# A nanobody on the surface of WDR55

Let's begin with the surface our nanobody covers. It belongs to WD repeat-containing protein 55 (WDR55) from Arabidopsis thaliana, and it is built mostly of loops, with a few strand residues among them. Acidic and polar side chains mix here with aromatic rings and aliphatic groups.

Here is the target: MEIDLGANAFGIDFHPSTNLVAAGLIDGHLHLYRYDSDSSLVRERKVRAHKESCRAVRFIDDGQRIVTASADCSILATDVETGAQVAHLENAHEDAVNTLINVTETTIASGDDKGCVKIWDTRQRSCSHEFNAHEDYISGMTFASDSMKLVVTSGDGTLSVCNLRTSKVQSQSEFSEDELLSVVIMKNGRKVICGTQNGTLLLYSWGFFKDCSDRFVDLAPNSVDALLKLDEDRLITGCDNGIISLVGILPNRIIQPIGSHDYPIEDLALSHDKKFLGSTAHDSMLKLWNLEEILEGSNVNSGNASGAAEDSDSDNDGMDLDNDPSKSSKGSKRKTKSKANTLNATNNFFADL

And here is the starting nanobody: DVQLVESGGGLVQPGGSLRLSCAASGFTFSRYYVGWFRQAPGKEREFIGAISYSGGSTYYAVSEKGRFTISRDNSKNTLYLQMNSLRPEDTAVYYCAAQRRYFSGYTYEYDYWGQGTLVTVSS

In silico complex, binder last:
């Protein structure tokens, strides 16, 4: 299912418990859409959140509020039910704010165009940490809650690890020869995967961040602007050729296509129940892909690999992110291999490895 | 130093064609989205279109409906604008601009700007 937003979206996030999806638009608007299992996608709310592009959006407080970040250097909190402004940090950064992630229930992280990362207490509305490890835009962030470490990627070609307990940059990688655009943690916290501008995925072993331990180069030579963890063994890529793919990590392989846009992919997100993948691109479109149908077609069992459903226009599947409570898609209560991971044989196999 | 230098402007009759060039230096051209804007006297700067890193994707303002074609040559660090069927209302200063990672029609999203080249369409 799909809808024309009327402008390009930078950021997308799903409500942690209901069928709502938020999009931050290049014109500074925040849109809120309601969807259902019948593939209905209806705009529920439109808010003029910022004067300049709304570059990132995240639900907080169990979905009662939405935090947005903008090129106007501000961070705004909006009440989901009323659309009213709850908080406004007008000069949150000195530069355009590109990224947001959830860190804890009461903290968020933001990254700007000049490499500054800040941690905010959402109740006190104050900055608790600031990290300046990077000399170029912050492109992606992910959080490891068990160690209280934030992993940050930048256009300067490096990855940094910021320790929230010590308020220090604990590690920084060597220059990777390319811009790092996206990041996820996988393999139960043992691997960090970065998407690059040339289409390579760089795999870092946790704790050994000077250089990557492996490279996945079989993707097309198109920038990997979005990465989304499906489960501990599989991720979803969004590339600047408009292609969305399901990719296996260790063993590294392209499993299947999921979908496409005619224009570069900007962002990806999973619904709270993992039934839908949301995608935005440079075509002003929001598309929701039914992952349960896509996964069912691809997971008809290994013995039925010649099935026509795998040869059709079906795209790749999505899985629950259940063992890392620090992930930005953590809004769902999924912590186990239960029903959202209905790839029973495949999931159980990868979970044992 | 970063430089974007437009050239190829000048006087052309209505219905004519003109090709603008933008030479880039001081940055890694192949890693930037690049685009064209124009500004008529007394008006705000208007987006024309932009092109992705490899040139595989182009985005045009709705008002330009097939008259203008954007291309790039990364080996020459050059952006091009082919303008056909020119009209007097196309008279403006034409600017090239570059930005990282964003495919945008909004001026505040662009990091680097050229000084502009004047195009005059009149009989």

Every structure we discuss is predicted, and every effect on binding is computed from those models rather than measured. Numbering runs sequentially along each chain, not by an antibody scheme, and residues belong to the nanobody unless I assign them to the target.

Each candidate is made from the best design so far, the template. Our first template has no reliably predicted position on WDR55.

## 1. Arg100→Lys/Tyr110→Phe

We start with two conservative substitutions in CDR3, the third binding loop, where neither old residue has contacts we can trust. The candidate ranks just as poorly as the template. It still finds no convincing placement, so we keep the starting sequence.

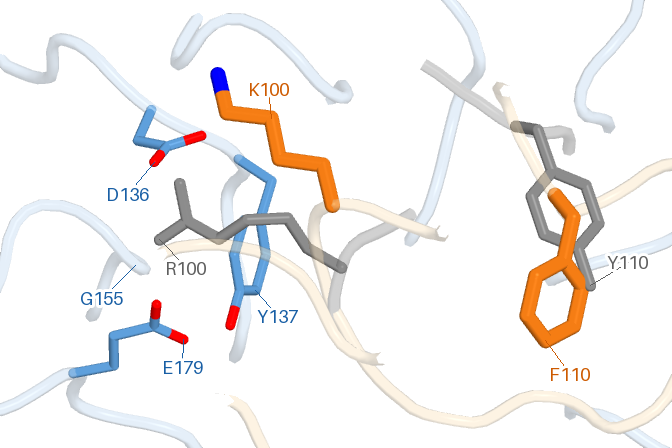
Arg100→Lys/Tyr110→Phe, with old side chains in gray, new ones in orange, and target Asp136, Tyr137 and Glu179 in blue. Throughout, dashed lines are the polar contacts of just the one model drawn; the text counts only contacts that most of the models share.

## 2. Ser52→Thr/Arg100→Lys/Ser104→Ile

Now the lysine comes with one substitution in CDR2 and another in CDR3, again with no dependable old contacts. This candidate ranks better and becomes the template.

Lys100 forms salt bridges with target Asp136 and Glu179 and lies against target Tyr137. Thr52 meets target Asp240, while Ile104 grazes target His282. We cannot tell which substitution deserves the credit.

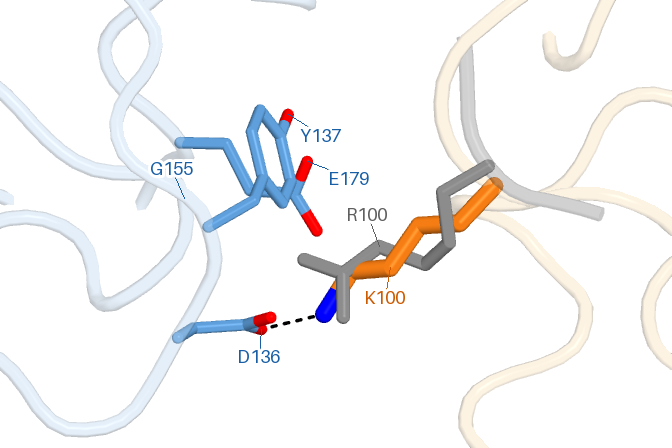
Arg100→Lys with target Asp136, Tyr137 and Glu179.

## 3. Thr52→Ser/Ile104→Leu/Thr107→Pro

Thr52 rests on target Asp240, Ile104 brushes target His282, and Thr107 in CDR3 has no lasting partner. Replacing all three is computed to be unfavorable. The nanobody can no longer be placed reliably. Proline may restrict the loop's shape, although its effect is not isolated.

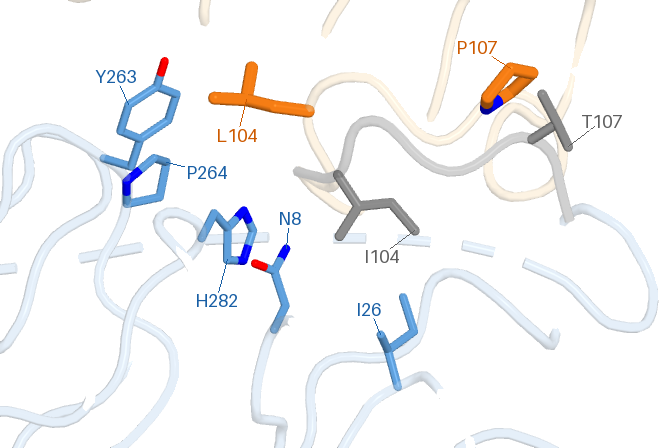
Ile104→Leu/Thr107→Pro with target Asn8, Ile26, Tyr263 and His282.

## 4. Thr52→Ser/Tyr102→Phe/Ile104→Ser

This time Thr52 and Ile104 return to serine, and Tyr102, lying against target Phe10 and Arg55, loses its hydroxyl. Predicted affinity hardly moves, and the template stays.

The nanobody shifts, taking Phe102 to target Tyr263, Pro264 and His282, while Ser104 hydrogen-bonds to target Asn8. New contacts seem to offset those lost.

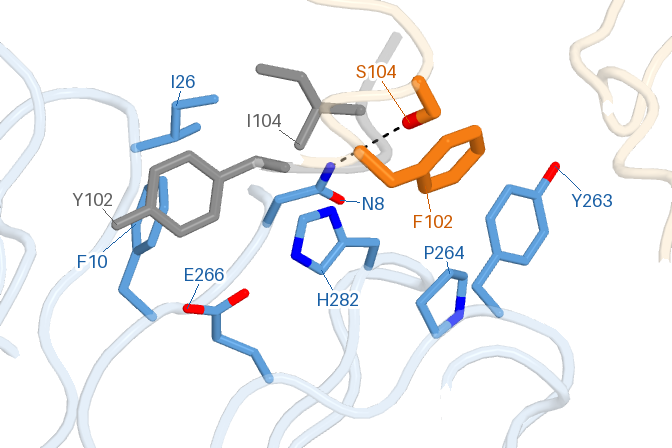
Tyr102→Phe/Ile104→Ser with target Asn8, Phe10, Tyr263 and His282.

## 5. Lys100→Arg

What about restoring arginine where Lys100 bridges target Asp136 and Glu179? Predicted affinity rises sharply, and we carry Arg100 forward.

Both salt bridges remain, and neighboring Arg101 gains one with target Asp113, though it also approaches the positive target Arg55. The charge is unchanged, so shape is the likely reason: in this template, arginine's broad guanidinium group may span the two carboxylates better.

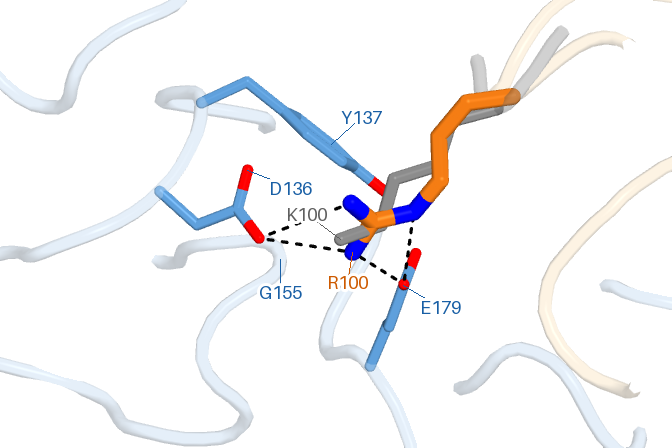
Lys100→Arg with target Asp136, Tyr137 and Glu179.

## 6. Thr52→Ser/Ser54→Thr

In CDR2, Thr52 contacts target Asp240 and Ser54 hydrogen-bonds to the backbone of target Pro221. The exchange is predicted to stabilize the complex, and we keep it.

Thr54 retains that bond and adds packing against target Asn198, plausibly through its extra methyl group. Ser52 makes only light contact, and Ile104 settles against target Pro264 and His282. Either substitution could be responsible.

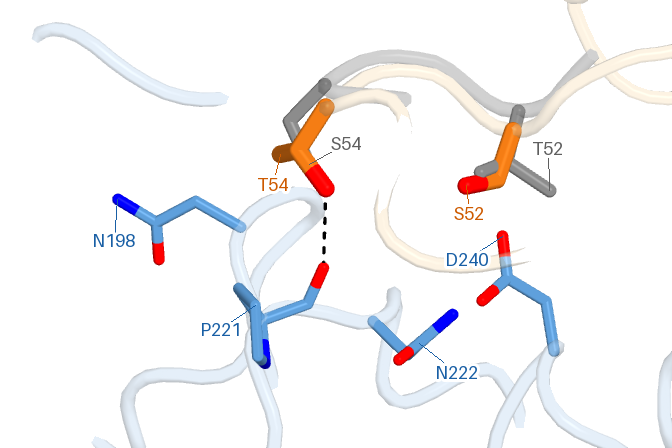
Thr52→Ser/Ser54→Thr with target Asn198, Pro221, Asn222 and Asp240.

## 7. Tyr106→Leu

Back in CDR3, Tyr106 covers target Asn8 and Ile26 and hydrogen-bonds to that asparagine's backbone. Leucine ranks about the same, and the template keeps tyrosine. Leu106 only skims both residues, which suggests that the ring's contacts are dispensable here.

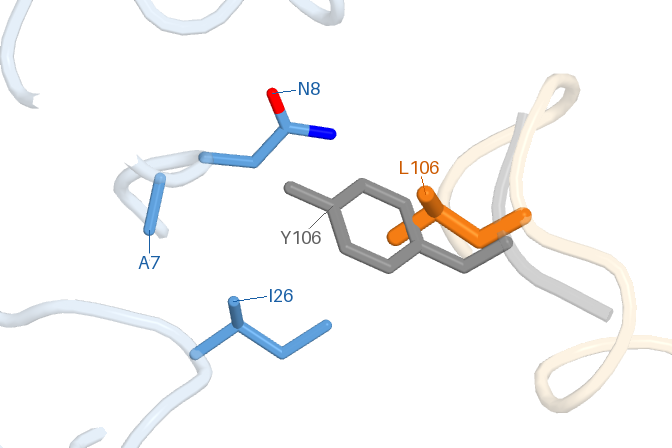
Tyr106→Leu with target Ala7, Asn8 and Ile26.

## 8. Arg31→Lys/Tyr53→Arg

Arg31 in CDR1 touches target Glu177, Glu179 and Gln197, and Tyr53 in CDR2 leans on target Gln197 and Ser223. The candidate ranks far worse.

Yet Lys31 makes a salt bridge with target Asp136, and Arg53 pairs with target Glu179 and Asp225. The nanobody moves, however, separating Tyr33 from target Asp240 and Thr54 from target Asn198. Those losses may outweigh the new charge pairs.

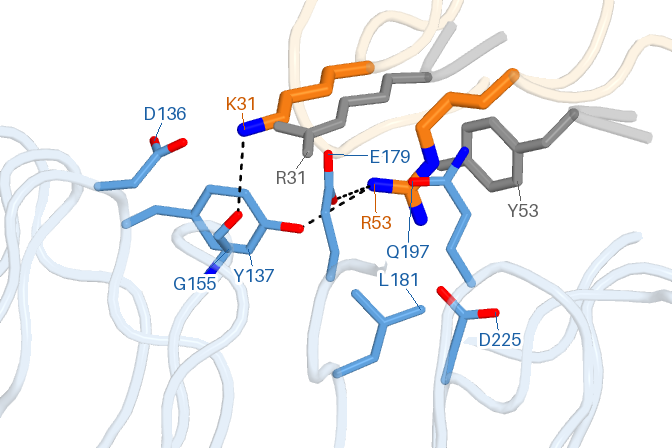
Arg31→Lys/Tyr53→Arg with target Asp136, Glu179, Gln197 and Asp225.

## 9. Tyr108→Ser

Tyr108 in CDR3 lies against target Ile26. With serine there, predicted affinity falls steeply.

Ser108 has no stable partner, the nanobody repositions, and Arg31 and Tyr33 lose contacts too. In this template, the ring's cover over the hydrophobic isoleucine may help hold the wider interface in place.

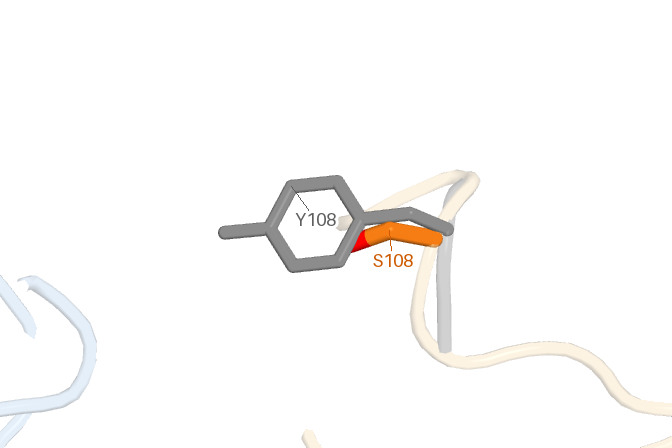
Tyr108→Ser, with the old binder laid onto the new pose and no target residue near enough to draw.

## 10. Ser30→Asn/Arg31→Lys

In CDR1, Ser30 just reaches target Gln197, while Arg31 contacts target Glu177, Glu179 and Gln197. This pair is computed to be roughly neutral, so we leave it behind.

Asn30 hydrogen-bonds to target Ser328 and Lys330, but Lys31 sits near that lysine's like charge, and Tyr33 and Thr54 lose their earlier packing. Gains and losses may cancel.

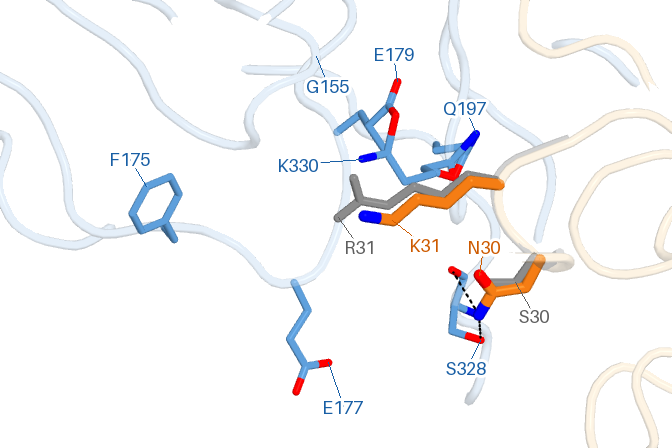
Ser30→Asn/Arg31→Lys with target Glu179, Gln197, Ser328 and Lys330.

## 11. Glu109→Tyr

Glu109 in CDR3 also sits against target Ile26. Tyrosine is computed to be favorable and enters the template.

Tyr109 keeps that partner, and an aromatic ring probably suits a hydrophobic neighbor better than a charged glutamate does. As the pose adjusts, Tyr108 leaves target Ile26, and Tyr106 loses its hydrogen bond to target Asn8.

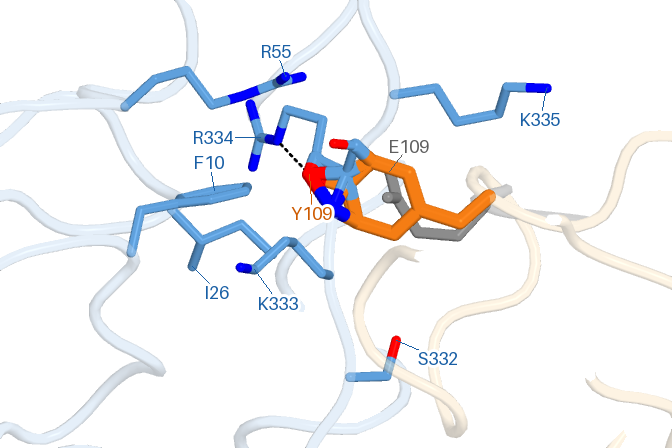
Glu109→Tyr, with the old binder laid onto the new pose, alongside target Phe10, Ile26 and Arg55.

## 12. Tyr33→Trp/Tyr53→Arg

Tyr33 in CDR1 both packs against and hydrogen-bonds to target Asp240, and Tyr53 rests on target Gln197 and Ser223. These substitutions are predicted to destabilize the complex.

Arg53 gains a salt bridge with target Asp225. Trp33 touches target Asp240 and Pro264 but lacks the hydrogen bond. That loss may matter, though the pose also changes.

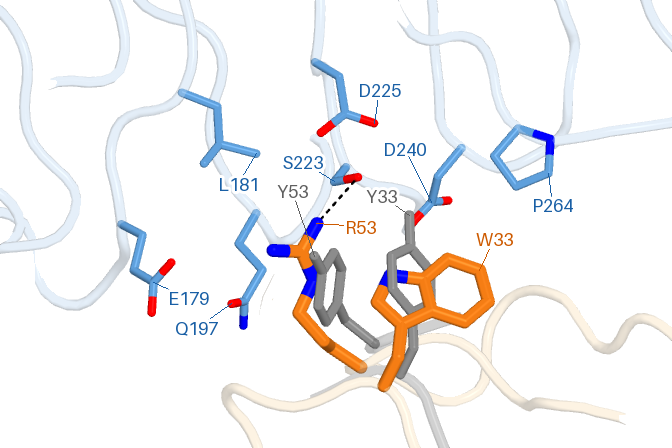
Tyr33→Trp/Tyr53→Arg with target Gln197, Asp225, Asp240 and Pro264.

## 13. Arg31→Lys/Tyr53→Arg

We meet this pair again on the newer template, where Arg31 bridges target Asp136 and Glu179 and Tyr53 keeps its partners. Predicted affinity falls.

Arg53 reaches target Ser223 and Asp225, but Lys31 merely rests against target Glu179. Losing the salt bridges of Arg31 is a plausible cost.

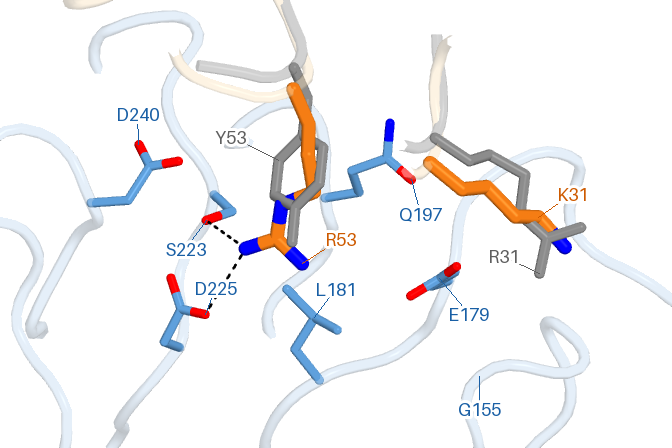
Arg31→Lys/Tyr53→Arg with target Glu179, Gln197, Ser223 and Asp225.

## 14. Ser57→Ile

Ser57 in CDR2 hydrogen-bonds to target Asn222 and nestles against target Asn241. Isoleucine is computed to be strongly unfavorable.

Ile57 contacts target Asn241 and Lys339, but the hydrogen bond is gone, and the shifted Thr54 leaves target Asn198. This polar spot appears to prefer a small side chain with a hydroxyl.

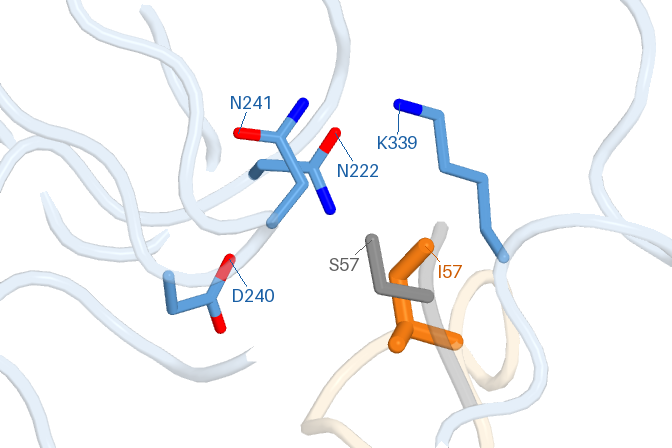
Ser57→Ile with target Asn222, Asp240, Asn241 and Lys339.

## 15. Gly35→Ser/Tyr53→Arg/Tyr108→Asp

Gly35 in CDR1 has no consistent target contact, nor by now does Tyr108, while Tyr53 still meets target Gln197 and Ser223. The candidate ranks slightly better and becomes the template.

Arg53 lies along target Gln197, hydrogen-bonds to target Ser223 and pairs with target Asp225. Ser35 and Asp108 find no steady partner, and Tyr108 may be expendable now that Tyr109 covers target Ile26. Arg53 makes the same contacts in candidates that rank worse, so they alone do not explain this small gain.

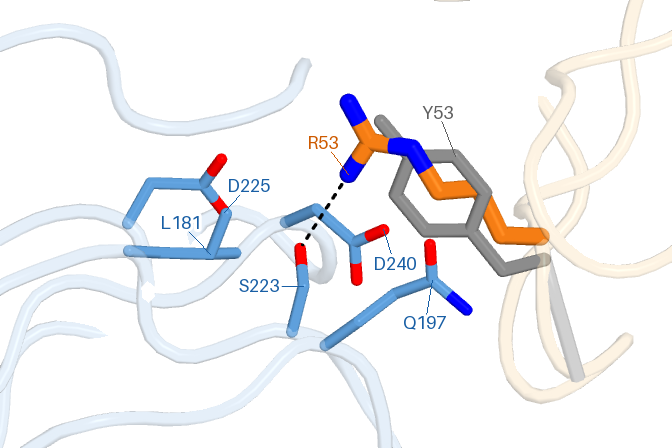
Tyr53→Arg with target Gln197, Ser223 and Asp225.

## 16. Ser30→His/Phe103→Arg

The backbone of Ser30 hydrogen-bonds to target Gln197, and Phe103 in CDR3 sits among target Asn8, Ala9, Phe10, Ile26, Glu266 and His282. The pair is predicted to destabilize the complex greatly.

Arg103 gains hydrogen bonds and a salt bridge with target Glu266, but His30 loses the backbone bond, and Arg100, Tyr102 and Ile104 lose packing as the nanobody moves. This partly hydrophobic pocket probably prefers a neutral ring, although His30 may share the blame.

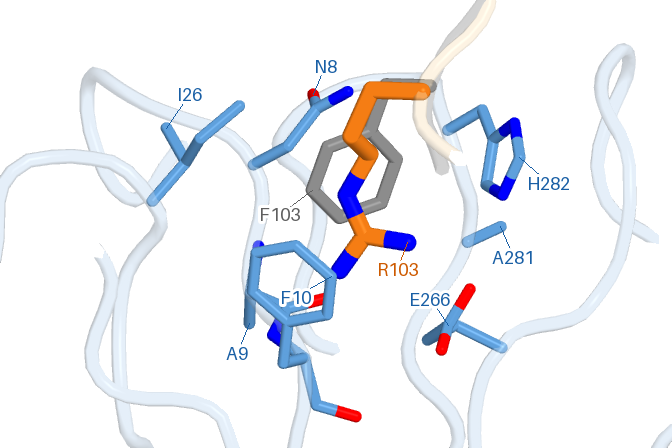
Phe103→Arg with target Phe10, Ile26, Glu266 and His282.

## What this target wants from a binder

Our best design is candidate 15, which carries Gly35→Ser/Tyr53→Arg/Ser54→Thr/Ser104→Ile/Tyr108→Asp/Glu109→Tyr. It ranks far better than the start, and its interface is predicted with confidence.

Here is its sequence: DVQLVESGGGLVQPGGSLRLSCAASGFTFSRYYVSWFRQAPGKEREFIGAISRTGGSTYYAVSEKGRFTISRDNSKNTLYLQMNSLRPEDTAVYYCAAQRRYFIGYTDYYDYWGQGTLVTVSS

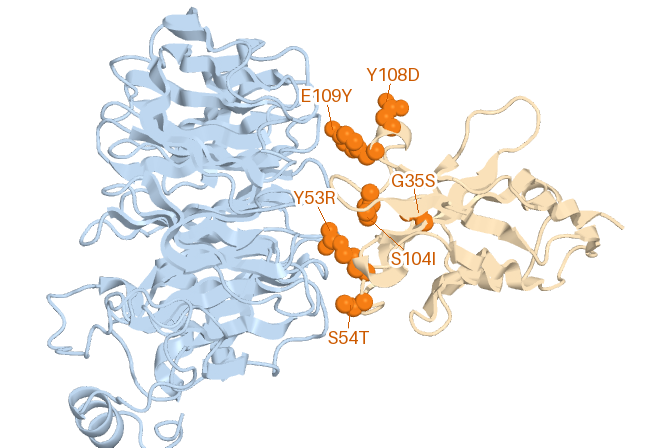
The whole final complex, with the target in pale blue, the nanobody in pale orange, and side chains that differ from the start as orange spheres.

So what should you take away? First, the predictions favor arginine facing the target's acidic patch. The clearest case is Arg100 against target Asp136 and Glu179, with Arg31 and Arg101 adding salt bridges nearby.

Second, they favor aromatic rings around target Phe10 and Ile26, supplied by Tyr102, Phe103 and Tyr109, while the ring at 106 appears replaceable. Beside them, Ile104 covers target Tyr263 and His282.

Third, they favor hydroxyl-bearing residues along the target's polar loops: above all a small Ser57, and less certainly Thr54 and Tyr33.

They argue against hydrophobic bulk at 57, against removing the ring at 108 before 109 supplies one, and probably against charge at 103. And be wary of judging a substitution by its new salt bridge, because several candidates gain one while their predicted affinity falls.